# Mutating an antibody against a Pseudomonadales aldolase

The surface this antibody covers is mostly helical. One stretch is rich in lysine and histidine, another mixes charged and nonpolar side chains, and nearby loop and strand residues add hydrophobic groups. It belongs to 2,4-dihydroxyhept-2-ene-1,7-dioic acid aldolase from Pseudomonadales, and the sequence shown may be a single domain of that protein.

Target: MRPRRKPVQPRARRCASKEASLKASPEHGSEFLTLAANTTVVTENPSRLINRLCKHWGHKFPVRHDEREGEIQLGIGHCRLAVVEAGLEVSVAGESAEQLQQLQQVVADHLKRMASDEILDFSWRP

Starting antibody Fv, heavy and light chains: VH: QVQLVQSGAEVKKPGASVKVSCKAFGYTFTDYIIHWVRQAPGQGLEWVGWIVPNNGNTNYAQKFQGRVTMTRDTSISTAYMELSRLRSDDTAVYYCAREDLLSGAFVIWGQGTMVTVSS VL: DIQMTQSPSSVSASVGDRVTIACRASESIGSYLNWYQQRPGKAPQLLIYAASKLQSGVPSRFSGSGSGTDFTLTINSLQPEDFATYYCQQDFLPPLTFGGGTKLEIK

This is the structural model for those sequences.
């Protein structure tokens, strides 16, 4: 039984490129190895989604946001939102594959709740 | 096997304080927000507040602000709600509930703690 | 604060009936609306979250609809175990608020 802030070893420490793909963790000296996933979401109003999600979660979690970016320190990991050319870039990072999957699902579901008359499509990539 | 187990019933006099505990089992305590909800006899549900066990941040309904304190001890996976300056209309069953990550709703509830405030 | 108005406050119905319960928010809450069932002497149990999504283990005779300010819980073909009190609840913004409840009684 391990501390559940998993230092996942996908052999990342022996594969430097794997470590370079991990995001949202403090650099160096941290025991936290994070797994990340990203999606680009086509939307007509990415700033509105950032604002609504960050205001909703800002009552519970540390949040920073403006019209172009959002950051949310969820209990099970990290979520970053950014306005991009195609709409909204969503990035999540967690300590385990299970937490990452939960983050993907939770963040996607909440964005869908915020997008009352838009259909949002999520295609998560590492 | 996920469950929340609360401390036993309390009988208090007006002006006293009560501290109810809520011990978590079967999951990582710091991953989930704990809410407190009360129900006076024959009445509806009333939200008291929440605590984020990871960092201790709280949010209280305005009517309890200044009288309620929510805390947690992560070493024993336990949340607490303390209510001070008790009045007879604080007589209620007090529930703790875990906020579900996906739904955001209260899926796991403690069994409730009856607090009776009487002269 | 977001007030939740629930109607009716009570309803009498027979096994096999279809019952609808209404819930109105004082301002738009999107789909941040949950429905709970509470049997006497028991803690509440989640039925519906996000206005229309059925919680795991809840019978399909329960359904929810609505968004914004007007929401409905529907119970098709009532069963004896459905006689309980039902609460709507918004979880969009604190303070989280419940409707006043609807007591469903056997006719």
């Amino acid at each position: 039984m391990r501390p559940r802030r998993k230092p996942v070893q996908p052999r990342a420490r022996r594969c430097a490129s794997k470590e370079a793909s991990l995001k949202a963790s403090p650099e160096h000296g941290s025991e936290f190895l994070t797994l990340a996933a990203n999606t680009t979401v086509v939307t007509e109003n990415p700033s509105r989604l950032i604002n609504r999600l960050c205001k909703h979660w800002g009552h519970k979690f540390p949040v920073r946001h403006d019209e172009r970016e959002g950051e949310i320190q969820l209990g099970i990991g990290h979520c970053r939102l950014a306005v991009v050319e195609a709409g909204l870039e969503v990035s999540v990072a967690g300590e385990s594959a299970e937490q990452l999957q939960q983050l993907q699902q939770v963040v996607a579901d909440h964005l869908k709740r915020m997008a009352s008359d838009e259909i949002l499509d999520f295609s998560w990539r590492p | 096997q996920v469950q929340l187990v609360q401390s036993g019933a309390e009988v208090k006099k007006p002006g006293a304080s009560v501290k109810v505990s809520c011990k978590a089992f079967g999951y990582t305590f710091t991953d989930y927000i704990i809410h407190w909800v009360r129900q006076a006899p024959g009445q509806g549900l009333e939200w008291v507040g929440w605590i984020v066990p990871n960092n201790g941040n709280t949010n209280y309904a305005q009517k309890f602000q200044g009288r309620v304190t929510m805390t947690r001890d992560t070493s024993i996976s336990t949340a607490y709600m303390e209510l001070s300056r008790l009045r007879s209309d604080d007589t209620a069953v007090y529930y703790c509930a875990r906020e579900d990550l996906l739904s955001g709703a209260f899926v796991i509830w403690g069994q409730g703690t009856m607090v009776t405030v009487s002269s | 604060d977001i007030q939740m108005t629930q109607s009716p406050s009570s309803v009498s119905a027979s096994v096999g009936d279809r019952v609808t319960i209404a819930c109105r928010a004082s301002e738009s809450i999107g789909s941040y609306l949950n429905w709970y069932q509470q049997r006497p002497g028991k803690a509440p149990q989640l039925l519906i979250y996000a206005a229309s999504k059925l919680q795991s283990g809840v019978p399909s005779r329960f359904s929810g609809s609505g968004s914004g300010t007007d929401f409905t819980l529907t119970i098709n073909s009532l069963q004896p175990e459905d006689f309980a009190t039902y609460y709507c609840q918004q979880d969009f913004l604190p303070p989280l608020t419940f409707g006043g409840g609807t007591k469903l009684e056997i006719k």

Residues are numbered sequentially along each chain, without an antibody numbering scheme. Every structure and every change in binding here comes from computation, and none from experiment. Each mutant is built on and compared with the template, meaning the best design so far.

## Heavy-chain leucine 101 to methionine

Heavy-chain Leu101, in CDR-H3, rests against target Ile76. Once methionine is introduced, the predicted interaction stays much as it was. The longer, more flexible side chain keeps Ile76 and also reaches target Val106, but the extra contact brings no clear benefit, so the template keeps leucine.

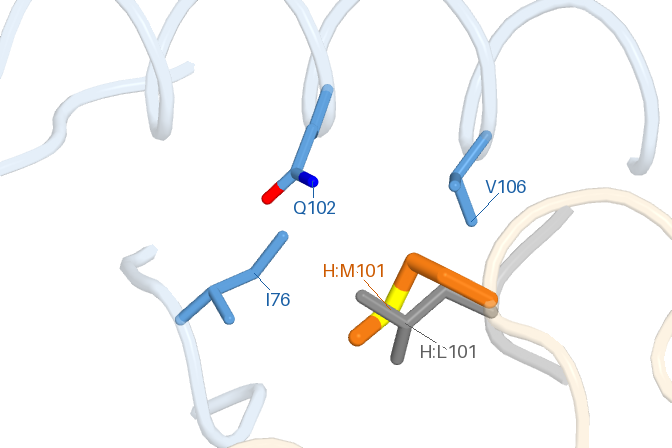
Heavy-chain leucine 101 (gray) to methionine (orange), with target Ile76, Gln102 and Val106 in blue. Here and below, any dashes link polar atoms that lie close in one sampled model; the text counts only contacts that most of the models share.

## Light-chain proline 94 to asparagine

Light-chain Pro94, in CDR-L3, lies against target His59. With asparagine here, predicted binding deteriorates, and the mutation is dropped. The mutant cannot be placed reliably on the target, so its contacts are unknown. Proline restricts the backbone, and losing it may loosen the loop.

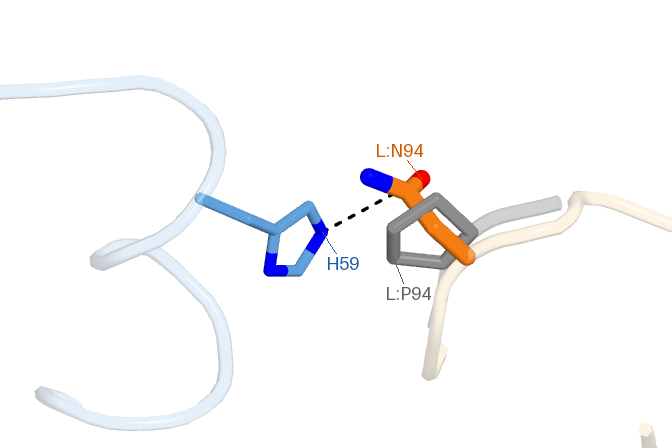
Light-chain proline 94 to asparagine, beside target His59.

## Heavy-chain serine 103 to threonine

Heavy-chain Ser103, in CDR-H3, hydrogen-bonds through its backbone to target Arg113. For the threonine mutant, we'd expect binding on par with the template's. The bond survives, as is reasonable for a contact that does not use the side chain. Serine stays.

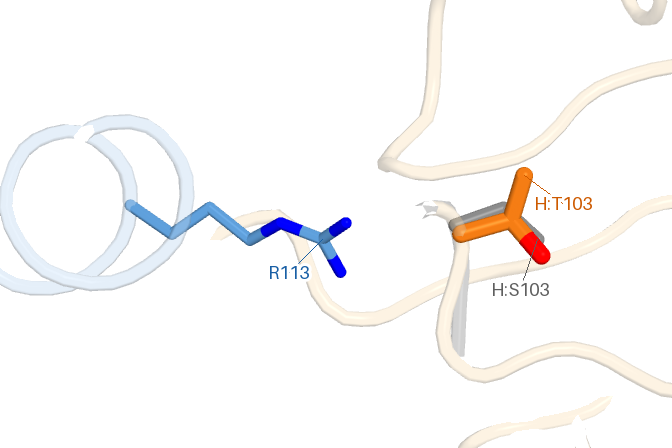
Heavy-chain serine 103 to threonine, beside target Arg113.

## Light-chain proline 94 to leucine

Leucine now replaces the light-chain proline that touches target His59. All told, this mutant is predicted to bind far more weakly, and it is set aside. No trustworthy bound structure emerges. Since neither a polar nor a hydrophobic replacement serves, proline's ring shape or rigidity is probably what matters.

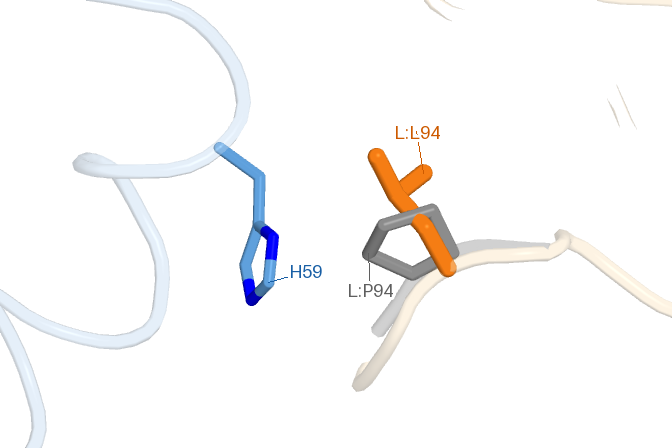
Light-chain proline 94 to leucine, laid onto the template's pose beside target His59.

## Light-chain tyrosine 32 to serine and proline 94 to threonine

Light-chain Tyr32, in CDR-L1, nestles among target His56, His110, Arg113 and Met114 and hydrogen-bonds to His110, while light-chain Pro94 meets target His59. Once serine and threonine are introduced, the computed interaction weakens, and neither is kept. The bound arrangement is uncertain. Losing either ring could be responsible, and this pair cannot tell us which.

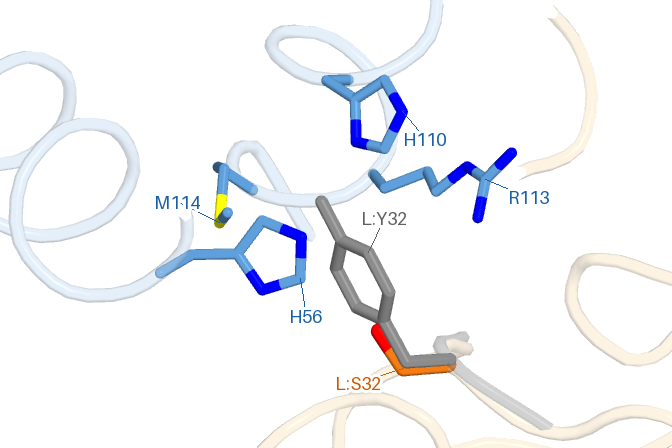
Light-chain tyrosine 32 to serine, laid onto the template's pose among target His56, His110, Arg113 and Met114.

## Light-chain tyrosine 32 to alanine

Here light-chain Tyr32 changes alone, giving up the ring and hydroxyl it presents to target His110 and its neighbors. With alanine, modelled binding falls below the template's, so tyrosine stays. The model again settles on no dependable placement, but a methyl group is unlikely to fill the space that an aromatic ring occupies.

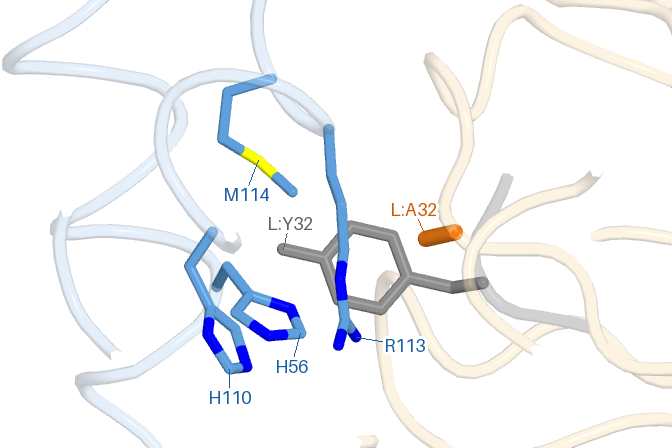
Light-chain tyrosine 32 to alanine, with target His56, His110, Arg113 and Met114.

## Heavy-chain glutamate 99 to glycine

Heavy-chain Glu99, in CDR-H3, forms a salt bridge with target Lys60. For the glycine mutant, we'd expect binding to be far weaker than the template's, and glutamate is retained. The new contacts cannot be read with confidence. Glycine removes the lysine's charge partner and also frees the backbone, and either effect could contribute.

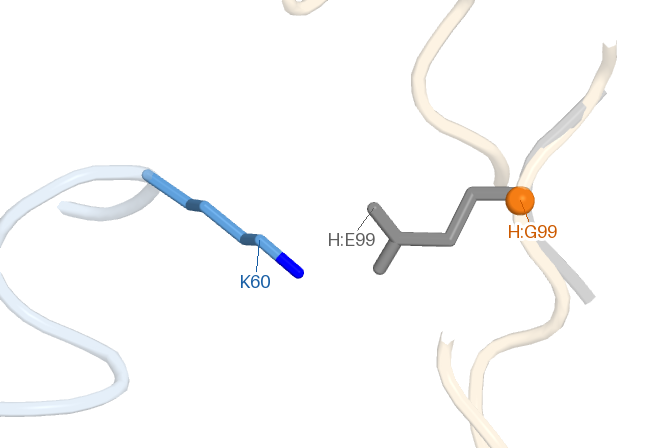
Heavy-chain glutamate 99 to glycine, laid onto the template's pose beside target Lys60.

## Heavy-chain tryptophan 50 to glutamine

Heavy-chain Trp50, in CDR-H2, presses against target His59 and Lys60. All told, the glutamine mutant is predicted to bind more strongly, and it becomes the template. Glutamine trades that packing for a hydrogen bond to His59. A slimmer, polar side chain may suit these polar neighbors better than a bulky indole does.

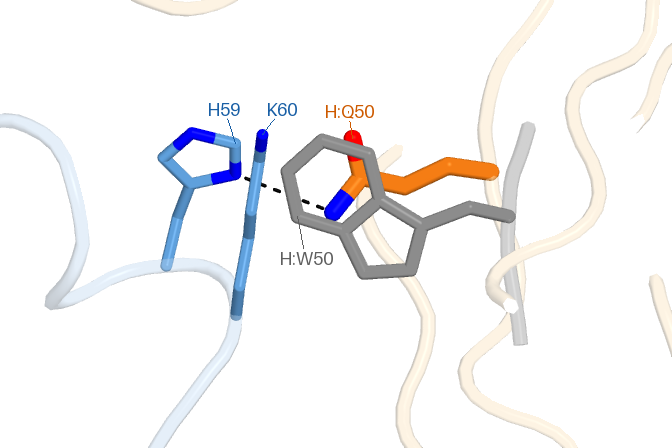
Heavy-chain tryptophan 50 to glutamine, with target His59 and Lys60.

## Heavy-chain leucine 102 to proline

In this template, heavy-chain Leu102 of CDR-H3 touches target Gln105 and Val106, and its backbone hydrogen-bonds to target Arg113. Once proline is introduced, the predicted interaction weakens, so leucine stays. The backbone now bonds to target His110 as well as Arg113, but the side-chain packing is gone. The added bond apparently cannot make up for that loss, or for a stiffer loop.

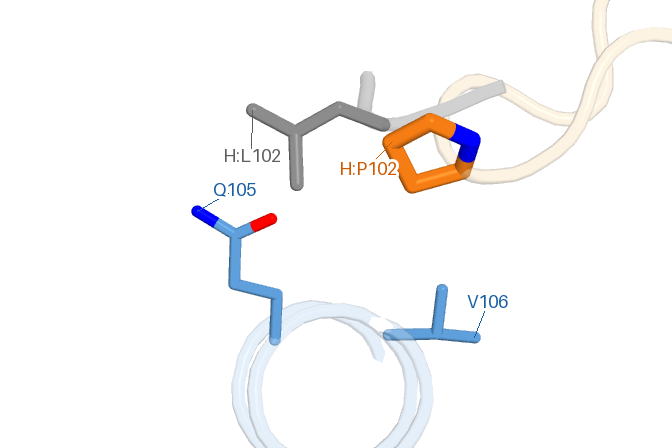
Heavy-chain leucine 102 to proline, with target Gln105 and Val106.

## Light-chain leucine 93 to proline

Light-chain Leu93, in CDR-L3, touches target His59 in the starting design but target Lys55 in the current template. With proline here, predicted binding deteriorates, and the mutation is discarded. Proline makes no lasting contact, and the antibody shifts. Heavy-chain Gln50 gains a hydrogen bond to the His59 backbone, while light-chain Ser31 loses its packing against target Arg113. Rigidity at this position may bend the loop into a less useful shape.

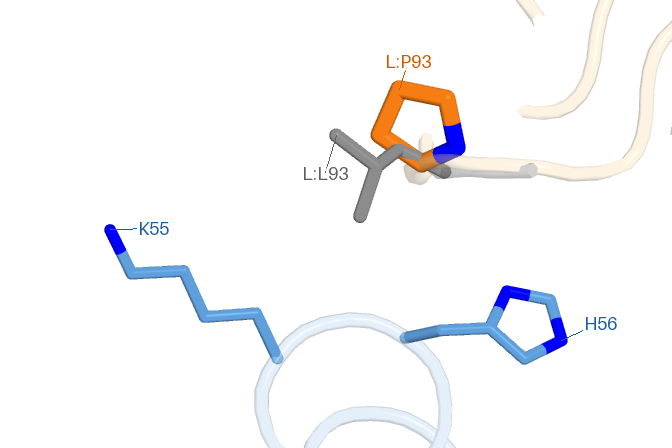
Light-chain leucine 93 to proline, with target Lys55 and His56.

## Heavy-chain valine 52 to isoleucine

Heavy-chain Val52, in CDR-H2, only grazes target Lys60. For the isoleucine mutant, we'd expect stronger binding, and it joins heavy-chain Gln50 in the template. The antibody repositions, and isoleucine sits firmly against Lys60. Lysine has a long hydrocarbon stem beneath its charge, and the extra carbon plausibly closes a gap beside it.

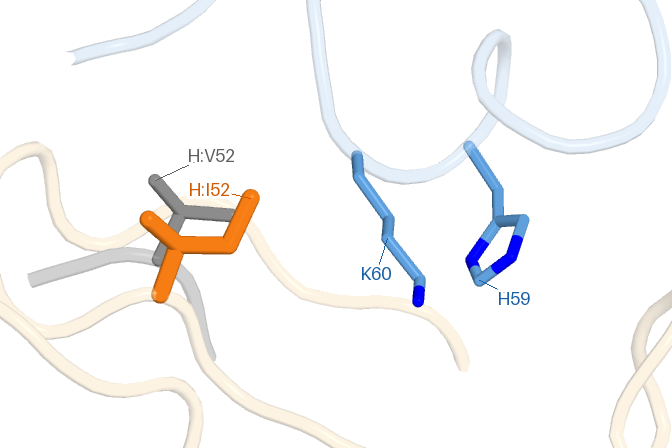
Heavy-chain valine 52 to isoleucine, with target His59 and Lys60.

## Heavy-chain leucine 102 to tyrosine and serine 103 to aspartate

At this point, heavy-chain Leu102 and Ser103 engage the target only through backbone hydrogen bonds to its Arg113. All told, the mutant carrying tyrosine and aspartate is predicted to bind more strongly, and both mutations enter the template.

The antibody shifts again. Heavy-chain Tyr102 lies against target Phe61, Leu74, Ile76 and Val106, hydrogen-bonds to the backbone of target Gly75 and Ile76, and bonds through its own backbone to target His110. Heavy-chain Asp103 has no persistent partner on the target. Heavy-chain Leu101 gains contact with target Phe61 and a backbone hydrogen bond to target Lys60, while light-chain Ala50 loses its packing against target Arg113.

Tyrosine is a natural fit for a hydrophobic patch edged with backbone groups. That makes it the likelier source of the gain, although neither mutation is tested alone.

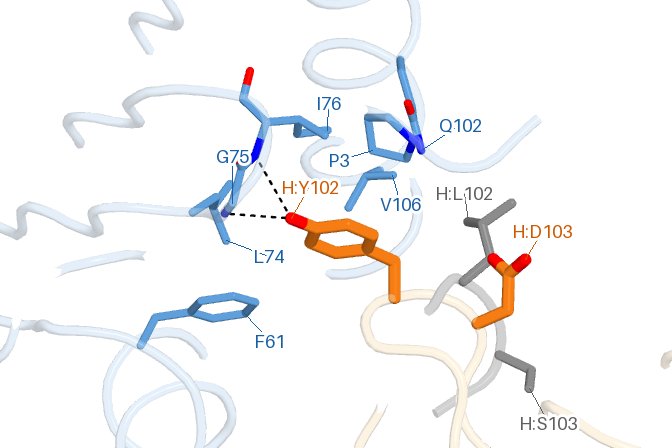
Heavy-chain leucine 102 to tyrosine and serine 103 to aspartate, with target residues including Phe61, Leu74, Gly75, Ile76 and Val106.

## Heavy-chain isoleucine 52 to tyrosine

Heavy-chain Ile52 leans on target Lys60. Once tyrosine is introduced, the computed interaction is essentially unaltered, and isoleucine remains. The ring only brushes Lys60, much as valine did, so these contacts do not explain why tyrosine matches isoleucine.

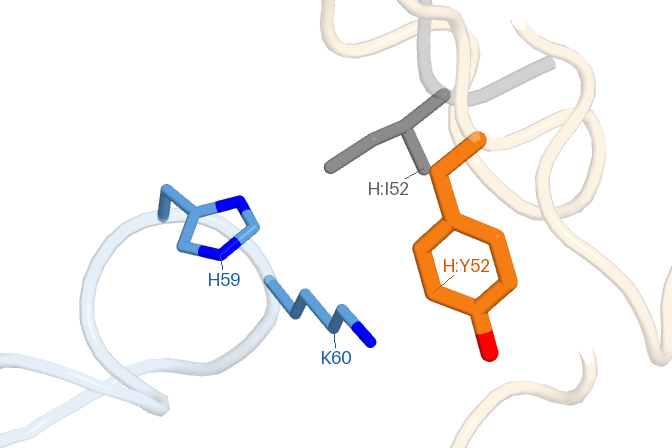
Heavy-chain isoleucine 52 to tyrosine, with target His59 and Lys60.

## Light-chain tyrosine 32 to aspartate

Light-chain Tyr32 still sits among target His56, His110, Arg113 and Met114, and now hydrogen-bonds to both the side chain and backbone of His110. With aspartate in its place, predicted binding deteriorates, so tyrosine is kept. The new aspartate and heavy-chain Asp103 each form a salt bridge with Arg113, while light-chain Lys53 brings a like charge close to that arginine. Charge pairing seems a poor exchange for the ring's broad packing and tyrosine's hydrogen bonds.

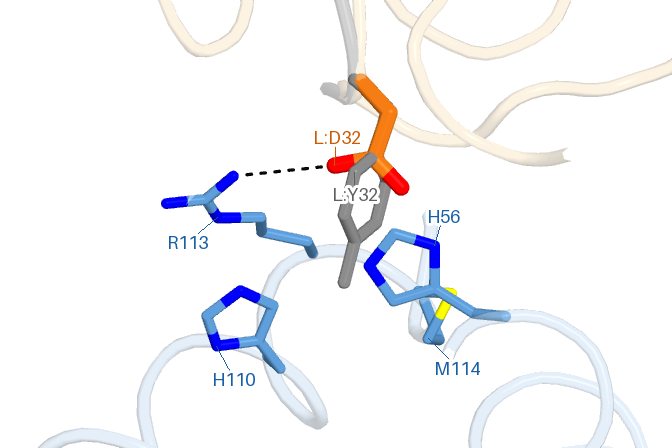
Light-chain tyrosine 32 to aspartate, with target His56, His110, Arg113 and Met114.

## Light-chain leucine 93 to isoleucine

Light-chain Leu93 rests on target Lys55. For the isoleucine mutant, we'd expect binding on par with the template's, and leucine stays. The Lys55 contact persists, suggesting that a hydrophobic side chain of this size serves however it branches.

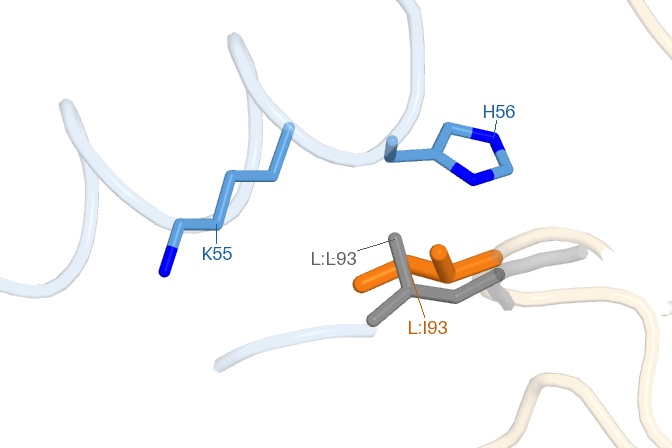
Light-chain leucine 93 to isoleucine, with target Lys55 and His56.

## Heavy-chain tyrosine 102 to glutamine and light-chain proline 94 to glutamine

Heavy-chain Tyr102 covers target Phe61, Leu74, Ile76 and Val106, with hydrogen bonds around that patch, and light-chain Pro94 meets target His59. All told, the double glutamine mutant is predicted to bind far more weakly, and it is dropped.

Heavy-chain Gln102 keeps only a glancing contact with target His110, although light-chain Gln94 both touches and hydrogen-bonds to His59. As the antibody shifts, heavy-chain Leu101 loses its hold on target Lys60 and Phe61, and light-chain Ser28 loses a backbone hydrogen bond to target Arg52. Uncovering the hydrophobic patch probably hurts, but other replacements of light-chain Pro94 are costly on their own, so both mutations may share the blame.

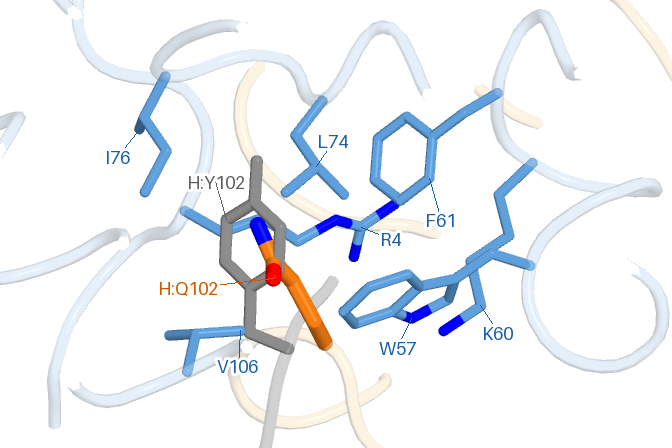
Heavy-chain tyrosine 102 to glutamine, with target residues including Lys60, Phe61, Leu74, Ile76 and Val106.

## Light-chain tyrosine 32 to arginine and alanine 50 to glycine

Light-chain Tyr32 contacts target His56, His110, Arg113 and Met114, while light-chain Ala50, in CDR-L2, just reaches Arg113. Once arginine and glycine are introduced, the predicted interaction weakens sharply, and the template stands.

The new arginine keeps contact with His56 and a hydrogen bond to His110, but loses Met114, and glycine makes no stable contact. Light-chain Arg32 and Lys53 both place positive charge near target Arg113, and light-chain Ser28 loses its bond to target Arg52. Repulsion on top of lost packing is a plausible cause, though glycine's part cannot be separated out.

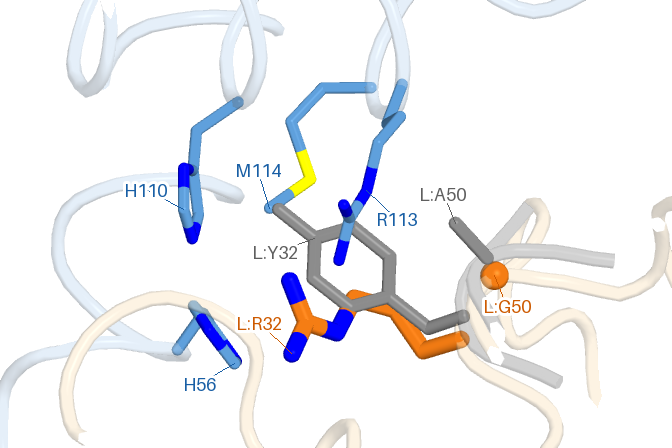
Light-chain tyrosine 32 to arginine and alanine 50 to glycine, with target His56, His110, Arg113 and Met114.

## The resulting design

The best design carries four heavy-chain mutations: tryptophan 50 to glutamine, valine 52 to isoleucine, leucine 102 to tyrosine and serine 103 to aspartate. It is predicted to bind far better than the starting antibody, and its interface is modelled with confidence.

Final sequence: VH: QVQLVQSGAEVKKPGASVKVSCKAFGYTFTDYIIHWVRQAPGQGLEWVGQIIPNNGNTNYAQKFQGRVTMTRDTSISTAYMELSRLRSDDTAVYYCAREDLYDGAFVIWGQGTMVTVSS VL: DIQMTQSPSSVSASVGDRVTIACRASESIGSYLNWYQQRPGKAPQLLIYAASKLQSGVPSRFSGSGSGTDFTLTINSLQPEDFATYYCQQDFLPPLTFGGGTKLEIK

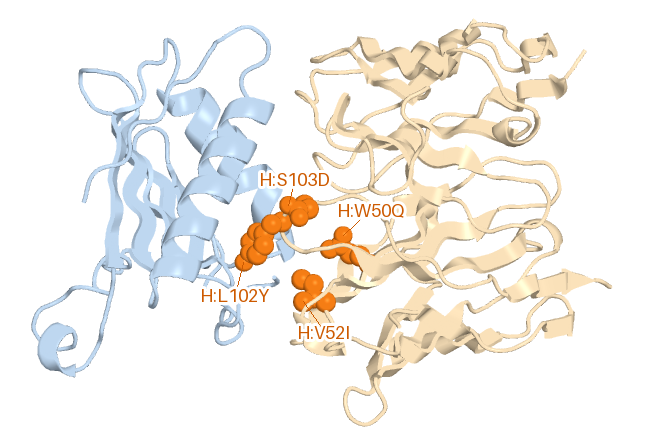
The whole final complex, with the target pale blue, the antibody pale orange and the side chains that differ from the start as orange spheres.

## What this target wants from a binder

The predictions favor surrounding target Lys60 with both charge and packing. Heavy-chain Glu99 supplies the salt bridge, heavy-chain Ile33 and Ile52 the nonpolar contact, and heavy-chain Leu101 a backbone hydrogen bond. Nearby, glutamine is preferred to tryptophan at heavy-chain position 50, although its bond to target His59 is not among the final contacts.

They also favor tyrosine at light-chain position 32, against target His56, His110, Arg113 and Met114, and at heavy-chain position 102, over target Phe61, Leu74, Ile76 and Val106. Both sites appear to reward a broad ring that can also hydrogen-bond, though the evidence for heavy-chain Tyr102 comes only from paired mutations. The favored light chain also keeps Pro94 against target His59, leucine or isoleucine at position 93 against target Lys55, and Lys53 paired with target Asp109, a salt bridge that no mutant tests directly.

The predictions argue against small or charged residues at light-chain position 32, glycine in place of heavy-chain Glu99, replacing light-chain Pro94, and new prolines at light-chain position 93 or heavy-chain position 102. Extra positive charge beside target Arg113 is probably best avoided too. On this surface, a new hydrogen bond or salt bridge has to be weighed against the packing given up to make it.